Engineer: The target is a peptidoglycan binding-like domain-containing protein from Clostridium: MTSKNYKEACLNVYKSGYCTDHEYPEKLIAIIEENKLYVYDAAPISKISKNVSTEDIKYVQKCLNLMKIRDVNNNALIIDGAIGPLTLSAIKKLQQILNLSTYGICGPVVLSEIKSIMEKPLCSLKSTVYKTAIRYIQWRTYAVIDGIYEDETVIHVKEYQKNNKLIADGIVGNATWQCLLS

The starting minibinder is: SLAYKLSGFFIEIYEAVKRGENPNAPIILRIFTKEFIEGKSQDDFIKAAKELLIDFSDDEEIQSMLKKLLKELQ

Predicted structure:
Amino acid sequence: MTSKNYKEACLNVYKSGYCTDHEYPEKLIAIIEENKLYVYDAAPISKISKNVSTEDIKYVQKCLNLMKIRDVNNNALIIDGAIGPLTLSAIKKLQQILNLSTYGICGPVVLSEIKSIMEKPLCSLKSTVYKTAIRYIQWRTYAVIDGIYEDETVIHVKEYQKNNKLIADGIVGNATWQCLLS
Amino acid sequence: SLAYKLSGFFIEIYEAVKRGENPNAPIILRIFTKEFIEGKSQDDFIKAAKELLIDFSDDEEIQSMLKKLLKELQ
Repeated sequence: MTSKNYKEACLNVYKSGYCTDHEYPEKLIAIIEENKLYVYDAAPISKISKNVSTEDIKYVQKCLNLMKIRDVNNNALIIDGAIGPLTLSAIKKLQQILNLSTYGICGPVVLSEIKSIMEKPLCSLKSTVYKTAIRYIQWRTYAVIDGIYEDETVIHVKEYQKNNKLIADGIVGNATWQCLLS
Repeated sequence: SLAYKLSGFFIEIYEAVKRGENPNAPIILRIFTKEFIEGKSQDDFIKAAKELLIDFSDDEEIQSMLKKLLKELQ
């Protein structure tokens, strides 16, 4: 769906008689266009942590560092339990890799996804259960990030393993996980 | 259509933003606006609603809006 499609969608709501305000389609389009501009680069930073403790935020920061997810300046995060712009940039990066809809929110969803990666699940050809871990592996190995462990992913995992002096079997087990999460 | 199914939700969340009483409402509006502009599928909106129900479990107004949206989409 293109930017033209959302304008058409707003007009259809107006034509259905759901809203009696003649300016409503333009108001909704303006909100959508304004939010489109803000979604990529800015969120109100003042507090975008929901239902997580300071200890949870420190854990997130530590795990992001282990996962080699850097801030916008390509630095590891300070583990201070505070969601500043640098920590937020790294969280957003992970959320994009994992295709999460809770973009810019440090909450139970992103925390649970991080925990599932830290469980270091065995991932191999045709694994279907561990989409989060598979997406992360694909990102680290420069494979297509689709959450589907197929031949293309196997090739990239073998290259990563070879470059790191691991057995290049295309299987992400404990040895490969230890190398990924160092 | 998907636009029709989303219309009630967008109206409700926009009205909540205008009232200025729920600091979570602008966040929800921004996320769903991003999904809508990017041309996400009905399944993607269901996924987004389910994830946001988890992250905003303590907000009864947002819970009510998201549950209503899920009934419309399913």

Analyst: Every structure and binding outcome here is computed, not measured.

Engineer: Does changing the binder's lysine 34 to glutamate help or harm binding?

Analyst: It helps, by prediction, and this mutant becomes the template. Lys34, in helix 2, has no steady contact, and glutamate only grazes target Val39. The benefit may be indirect: binder Ile31, Lys47 and Ala48 gain contacts with target Tyr103, Asn99 and Ser101, respectively, although Ile27 and Leu52 lose packing.

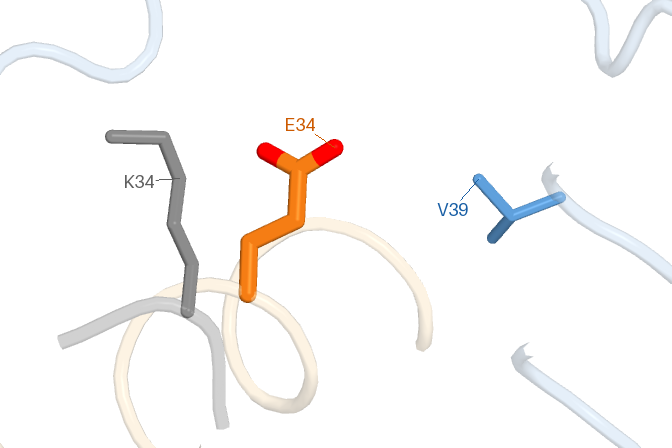
Lysine 34 to glutamate beside target Val39, with the old side chain gray, the new one orange and target residues blue. Throughout, dashed lines are the polar contacts of just the one model drawn; some don't hold up in repeat predictions, and the text doesn't count them.

Engineer: Would tyrosine 14 to glycine, arginine 30 to serine, isoleucine 31 to glutamine and glutamate 51 to aspartate improve on the template?

Analyst: No, a large predicted setback. Gly14 loses tyrosine's hydrogen bond to target Glu34, and Ser30 loses packing on target Ile45. In helix 3, Asp51 keeps target Val109 but lets go of Leu100, Ser101 and Tyr103. Gln31 adds contacts, apparently without compensating. No single replacement can be blamed.

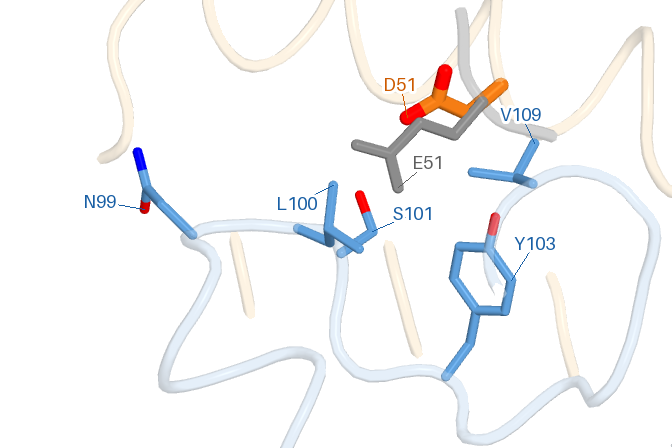
Glutamate 51 to aspartate, with target Leu100, Ser101, Tyr103 and Val109.

Engineer: Are tyrosine 4 to leucine, isoleucine 27 to methionine, alanine 48 to histidine and glutamate 51 to arginine bad news?

Analyst: Yes, the prediction is far worse, with no reliable binding arrangement. In the template, binder Ala48 and Glu51 both hydrogen-bond to target Ser101. Larger side chains might crowd that loop, though the other replacements could contribute.

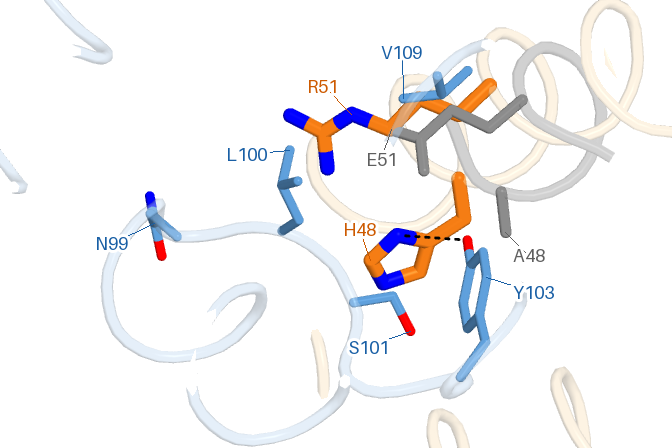
Glutamate 51 to arginine and alanine 48 to histidine, near target Ser101 and Tyr103.

Engineer: Is binding lost with isoleucine 13 to leucine, asparagine 24 to aspartate, arginine 30 to serine and glutamate 60 to proline?

Analyst: No, a gain is predicted, and this is the new template. Asn24 only brushes target Lys50, whereas negatively charged Asp24 forms a salt bridge with it. That plausibly outweighs the packing Arg30 provided on target Val39 and Ile45, but it isn't tested alone. Binder positions 13 and 60 make no steady contact.

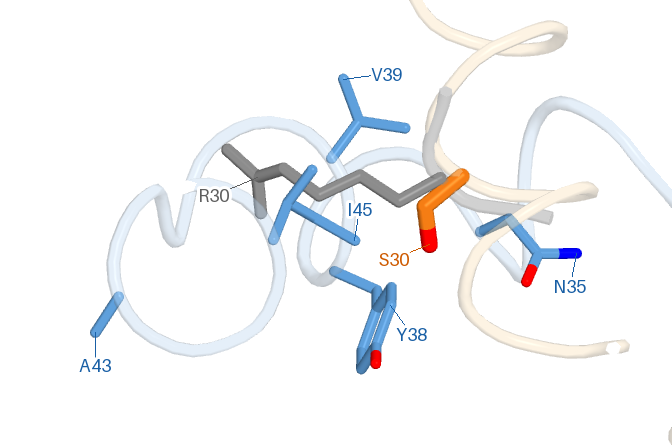
Arginine 30 to serine, with target Tyr38, Val39 and Ile45.

Engineer: I only have budget for improvements. Does glutamate 12 to aspartate qualify?

Analyst: It doesn't; predicted binding goes down. Neither side chain at this helix 1 position steadily touches the target. Binder Lys47 loses a hydrogen bond to target Asn99, and Glu51 loses packing on target Ser101, but the contacts don't reveal why.

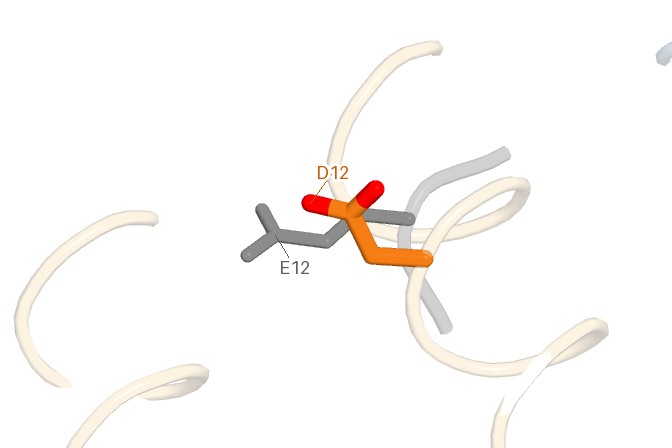
Glutamate 12 to aspartate, with no target residue close enough to draw.

Engineer: Where does a mutant with leucine 2 to methionine, glutamate 12 to aspartate, tyrosine 14 to asparagine and glutamine 42 to isoleucine land?

Analyst: Above the template in predicted binding, so it takes over. Only position 14 touches the target: asparagine keeps the packing on target Ile31 but drops tyrosine's contacts with target Glu34. That doesn't explain the gain. Asp12, unfavorable alone, is carried forward with the group.

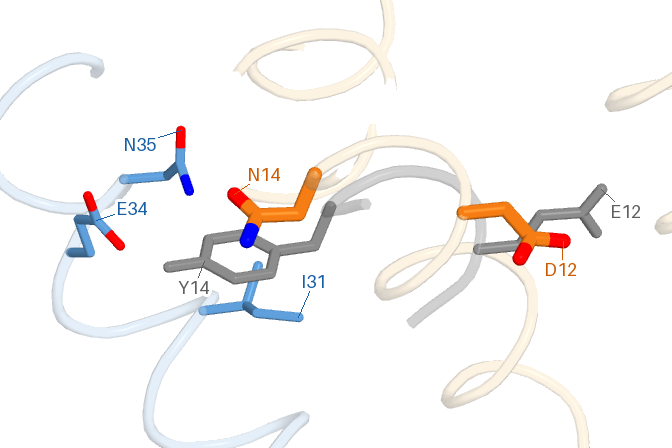
Tyrosine 14 to asparagine and glutamate 12 to aspartate, with target Ile31, Glu34 and Asn35.

Engineer: Do isoleucine 37 to valine, glutamate 51 to threonine, leucine 52 to isoleucine and aspartate 55 to phenylalanine help or harm?

Analyst: They do great harm in the prediction, leaving no credible complex. Binder Asp55 normally hydrogen-bonds to target Asn51, Tyr103 and the Val109 backbone, and phenylalanine's side chain cannot form such bonds. Threonine probably lacks Glu51's reach, while valine offers less than Ile37 to target Tyr6 and Ile32. Their shares can't be separated.

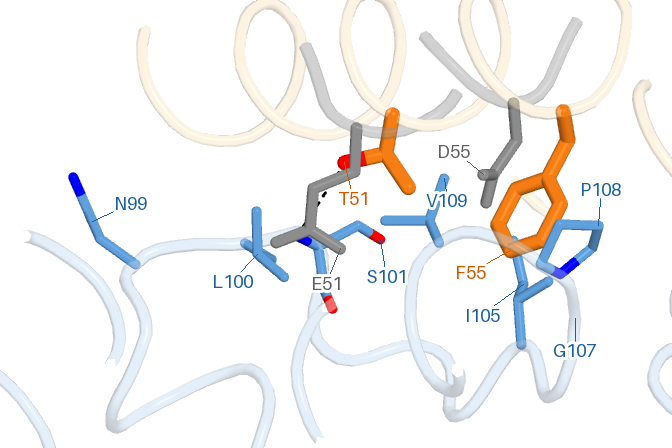
Aspartate 55 to phenylalanine and glutamate 51 to threonine, near target Ser101, Gly107 and Val109.

Engineer: Would glutamate 34 to aspartate be an improvement?

Analyst: No, a predicted setback. Binder Glu34 now rests against target Val39, and aspartate, one carbon shorter, loses that contact. Negative charge alone seems insufficient.

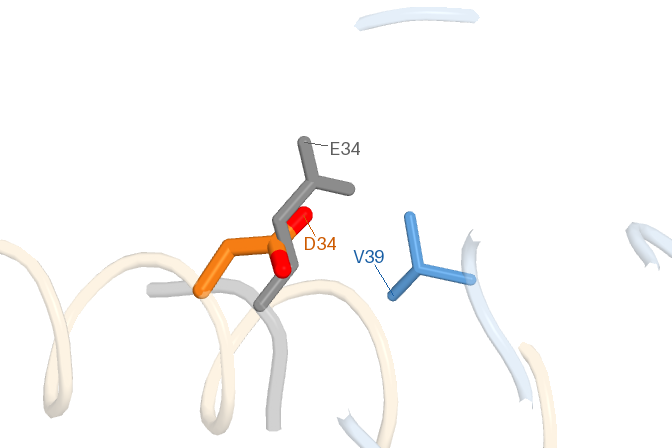
Glutamate 34 to aspartate beside target Val39.

Engineer: Is glutamate 51 to aspartate, on its own, bad news?

Analyst: Yes, predicted binding falls sharply. Asp51 still touches target Tyr103 and Val109, but loses Leu100 and the hydrogen bonds to Ser101's backbone and side chain. Binder Lys47 also loses a bond to target Asn99. Since charge is unchanged, glutamate's length probably matters.

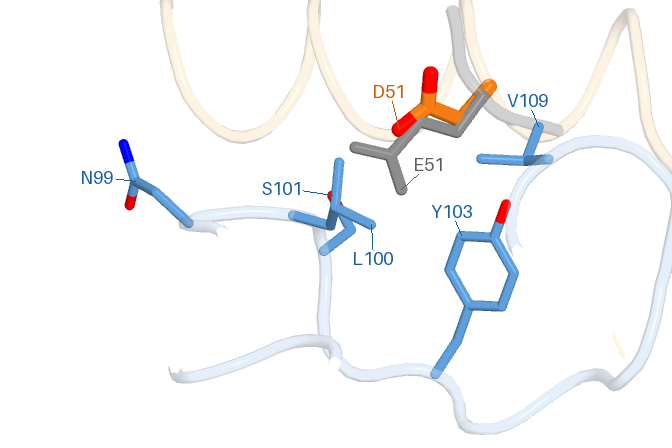
Glutamate 51 to aspartate, with target Asn99, Leu100, Ser101, Tyr103 and Val109.

Engineer: Is binding lost with aspartate 44 to asparagine, lysine 47 to arginine, glutamate 51 to aspartate and aspartate 55 to glycine?

Analyst: Yes, a steep decline is predicted, with no dependable placement on the target. Asp51 is already costly alone. Glycine also removes Asp55's carboxylate and may loosen helix 3, while arginine may not reproduce Lys47's bonds to target Asn99.

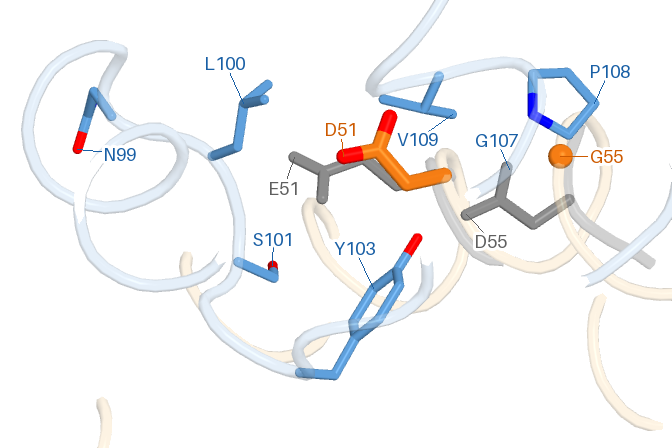
Glutamate 51 to aspartate and aspartate 55 to glycine, overlaid on the template's pose near target Ser101, Tyr103 and Val109.

Engineer: Does serine 1 to methionine, with tyrosine 4 to histidine, leucine 29 to glutamine and glutamate 38 to aspartate, earn a place in my budget?

Analyst: It doesn't; expected binding drops greatly. His4 gains a backbone hydrogen bond with target Tyr24, and Gln29 bonds to target Asn35. However, binder Phe10 and Asn14 lose their packing on target Leu28 and Ile31, and Ala48 loses its bond to target Ser101. The new polar contacts apparently don't repay those losses.

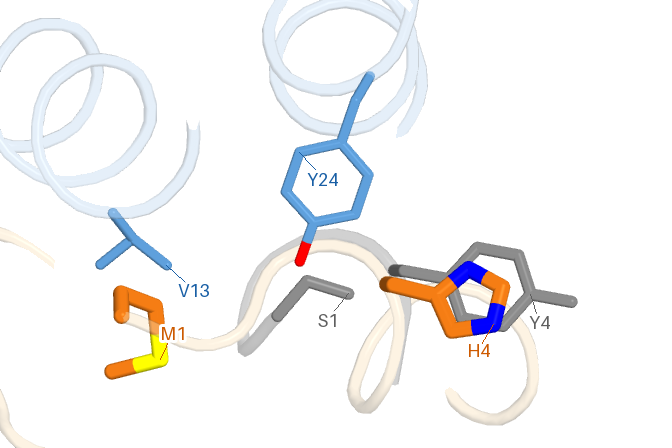
Tyrosine 4 to histidine and serine 1 to methionine near target Val13 and Tyr24, with the template overlaid on the mutant's pose.

Engineer: Where do isoleucine 27 to asparagine, glutamate 51 to lysine, leucine 52 to alanine and aspartate 58 to phenylalanine leave us?

Analyst: Far below the template, with no convincing complex predicted. Lysine reverses Glu51's charge, and alanine shortens the side chain lying against target Tyr103. Phenylalanine cannot replace binder Asp58's salt bridge to target Lys50 or its hydrogen bond to Asn51. Any of these could contribute.

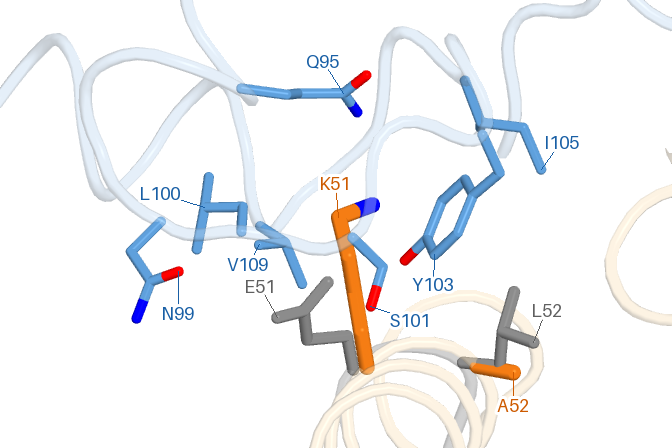
Glutamate 51 to lysine and leucine 52 to alanine, overlaid on the template's pose near target Ser101, Tyr103 and Val109.

Engineer: Do methionine 2 to leucine, asparagine 14 to aspartate, glutamate 34 to lysine and glutamate 35 to methionine help or harm?

Analyst: They harm predicted binding. Asp14 still touches target Ile31 but puts a negative charge near target Glu34. Binder Lys34 keeps target Val39, yet the contacts with target Tyr103, Asn99 and Ser101 that arrived with glutamate disappear. Both repulsion and that reversal are plausible causes.

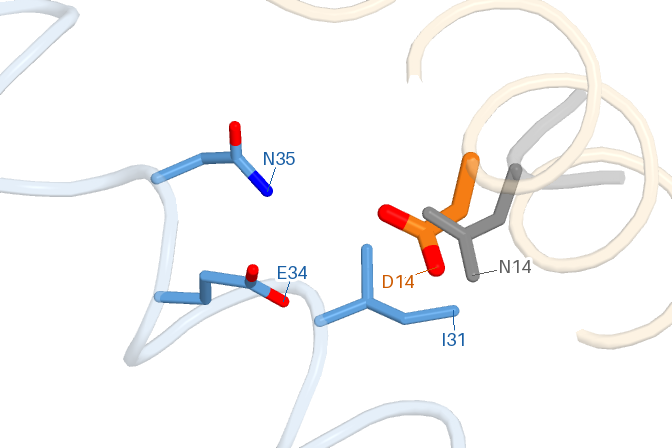
Asparagine 14 to aspartate, with target Ile31, Glu34 and Asn35.

Engineer: Would aspartate 24 to glutamine, glutamate 35 to glutamine, phenylalanine 36 to glutamine and glutamate 51 to valine improve the template?

Analyst: No, a major predicted setback, without a trustworthy pose. Binder Phe36 sits against target Tyr6, Cys10, Leu28 and Ile32, a largely hydrophobic patch that probably suits glutamine poorly. The mutant also gives up Asp24's salt bridge and Glu51's hydrogen-bonding side chain, so the cause is unresolved.

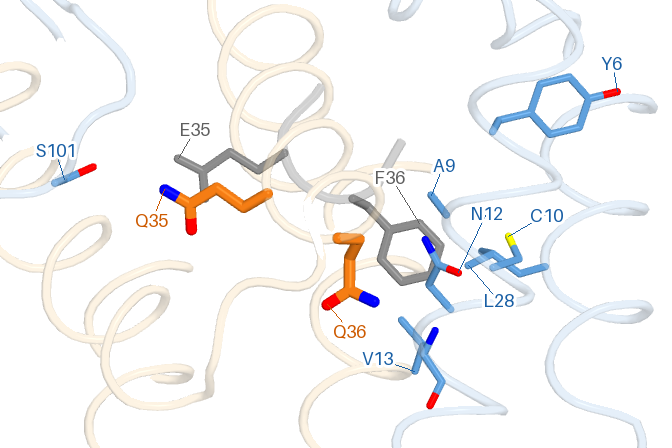
Phenylalanine 36 to glutamine and glutamate 35 to glutamine, with target Tyr6, Cys10, Leu28 and Ser101.

Engineer: Is leucine 52 to lysine bad news?

Analyst: Yes, it is predicted to be far worse, and no well-defined complex emerges. Binder Leu52 lies against target Tyr103. A charge here may disrupt that nonpolar contact or the binder's own packing.

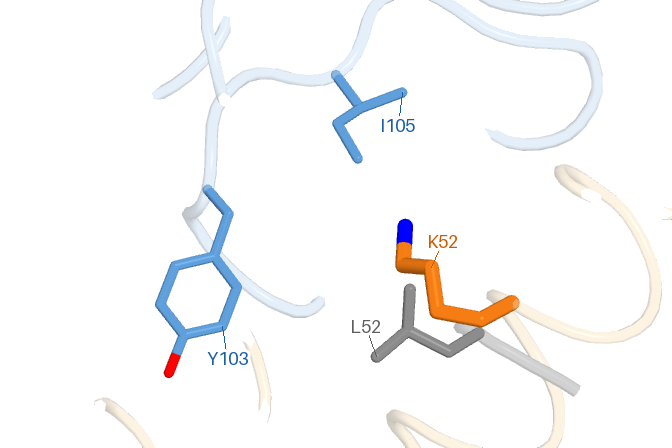
Leucine 52 to lysine near target Tyr103 and Ile105.

Engineer: Which design is best overall?

Analyst: The current template, which has a confidently modelled interface and is predicted to bind far better than the start. It carries Met2, Asp12, Leu13, Asn14, Asp24, Ser30, Glu34, Ile42 and Pro60: SMAYKLSGFFIDLNEAVKRGENPDAPIILSIFTEEFIEGKSIDDFIKAAKELLIDFSDDPEIQSMLKKLLKELQ

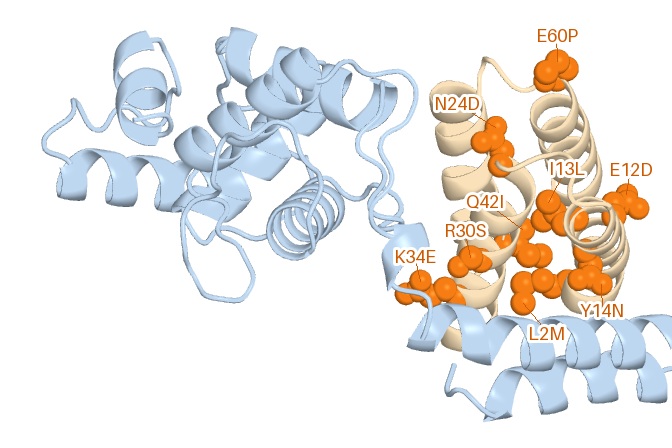
The final complex, with the target pale blue, the binder pale orange and side chains that differ from the start as orange spheres.

Engineer: What does this target want from a binder?

Analyst: The predictions favor glutamate at binder position 51, long enough to reach target Ser101, nonpolar leucine at 52 against target Tyr103, and glutamate at 34 beside target Val39. Single replacements support those choices.

With less direct evidence, they favor binder Lys47 and Asp55 for hydrogen bonds, Asp24 and Asp58 to pair with target Lys50, and hydrophobic Phe10, Phe36 and Ile37 against the target's helices, with Phe56 on target Ile105. They argue against shortening Glu51 or Glu34, putting lysine at 52 and, more tentatively, placing an acid at 14 or trading established packing for new hydrogen bonds.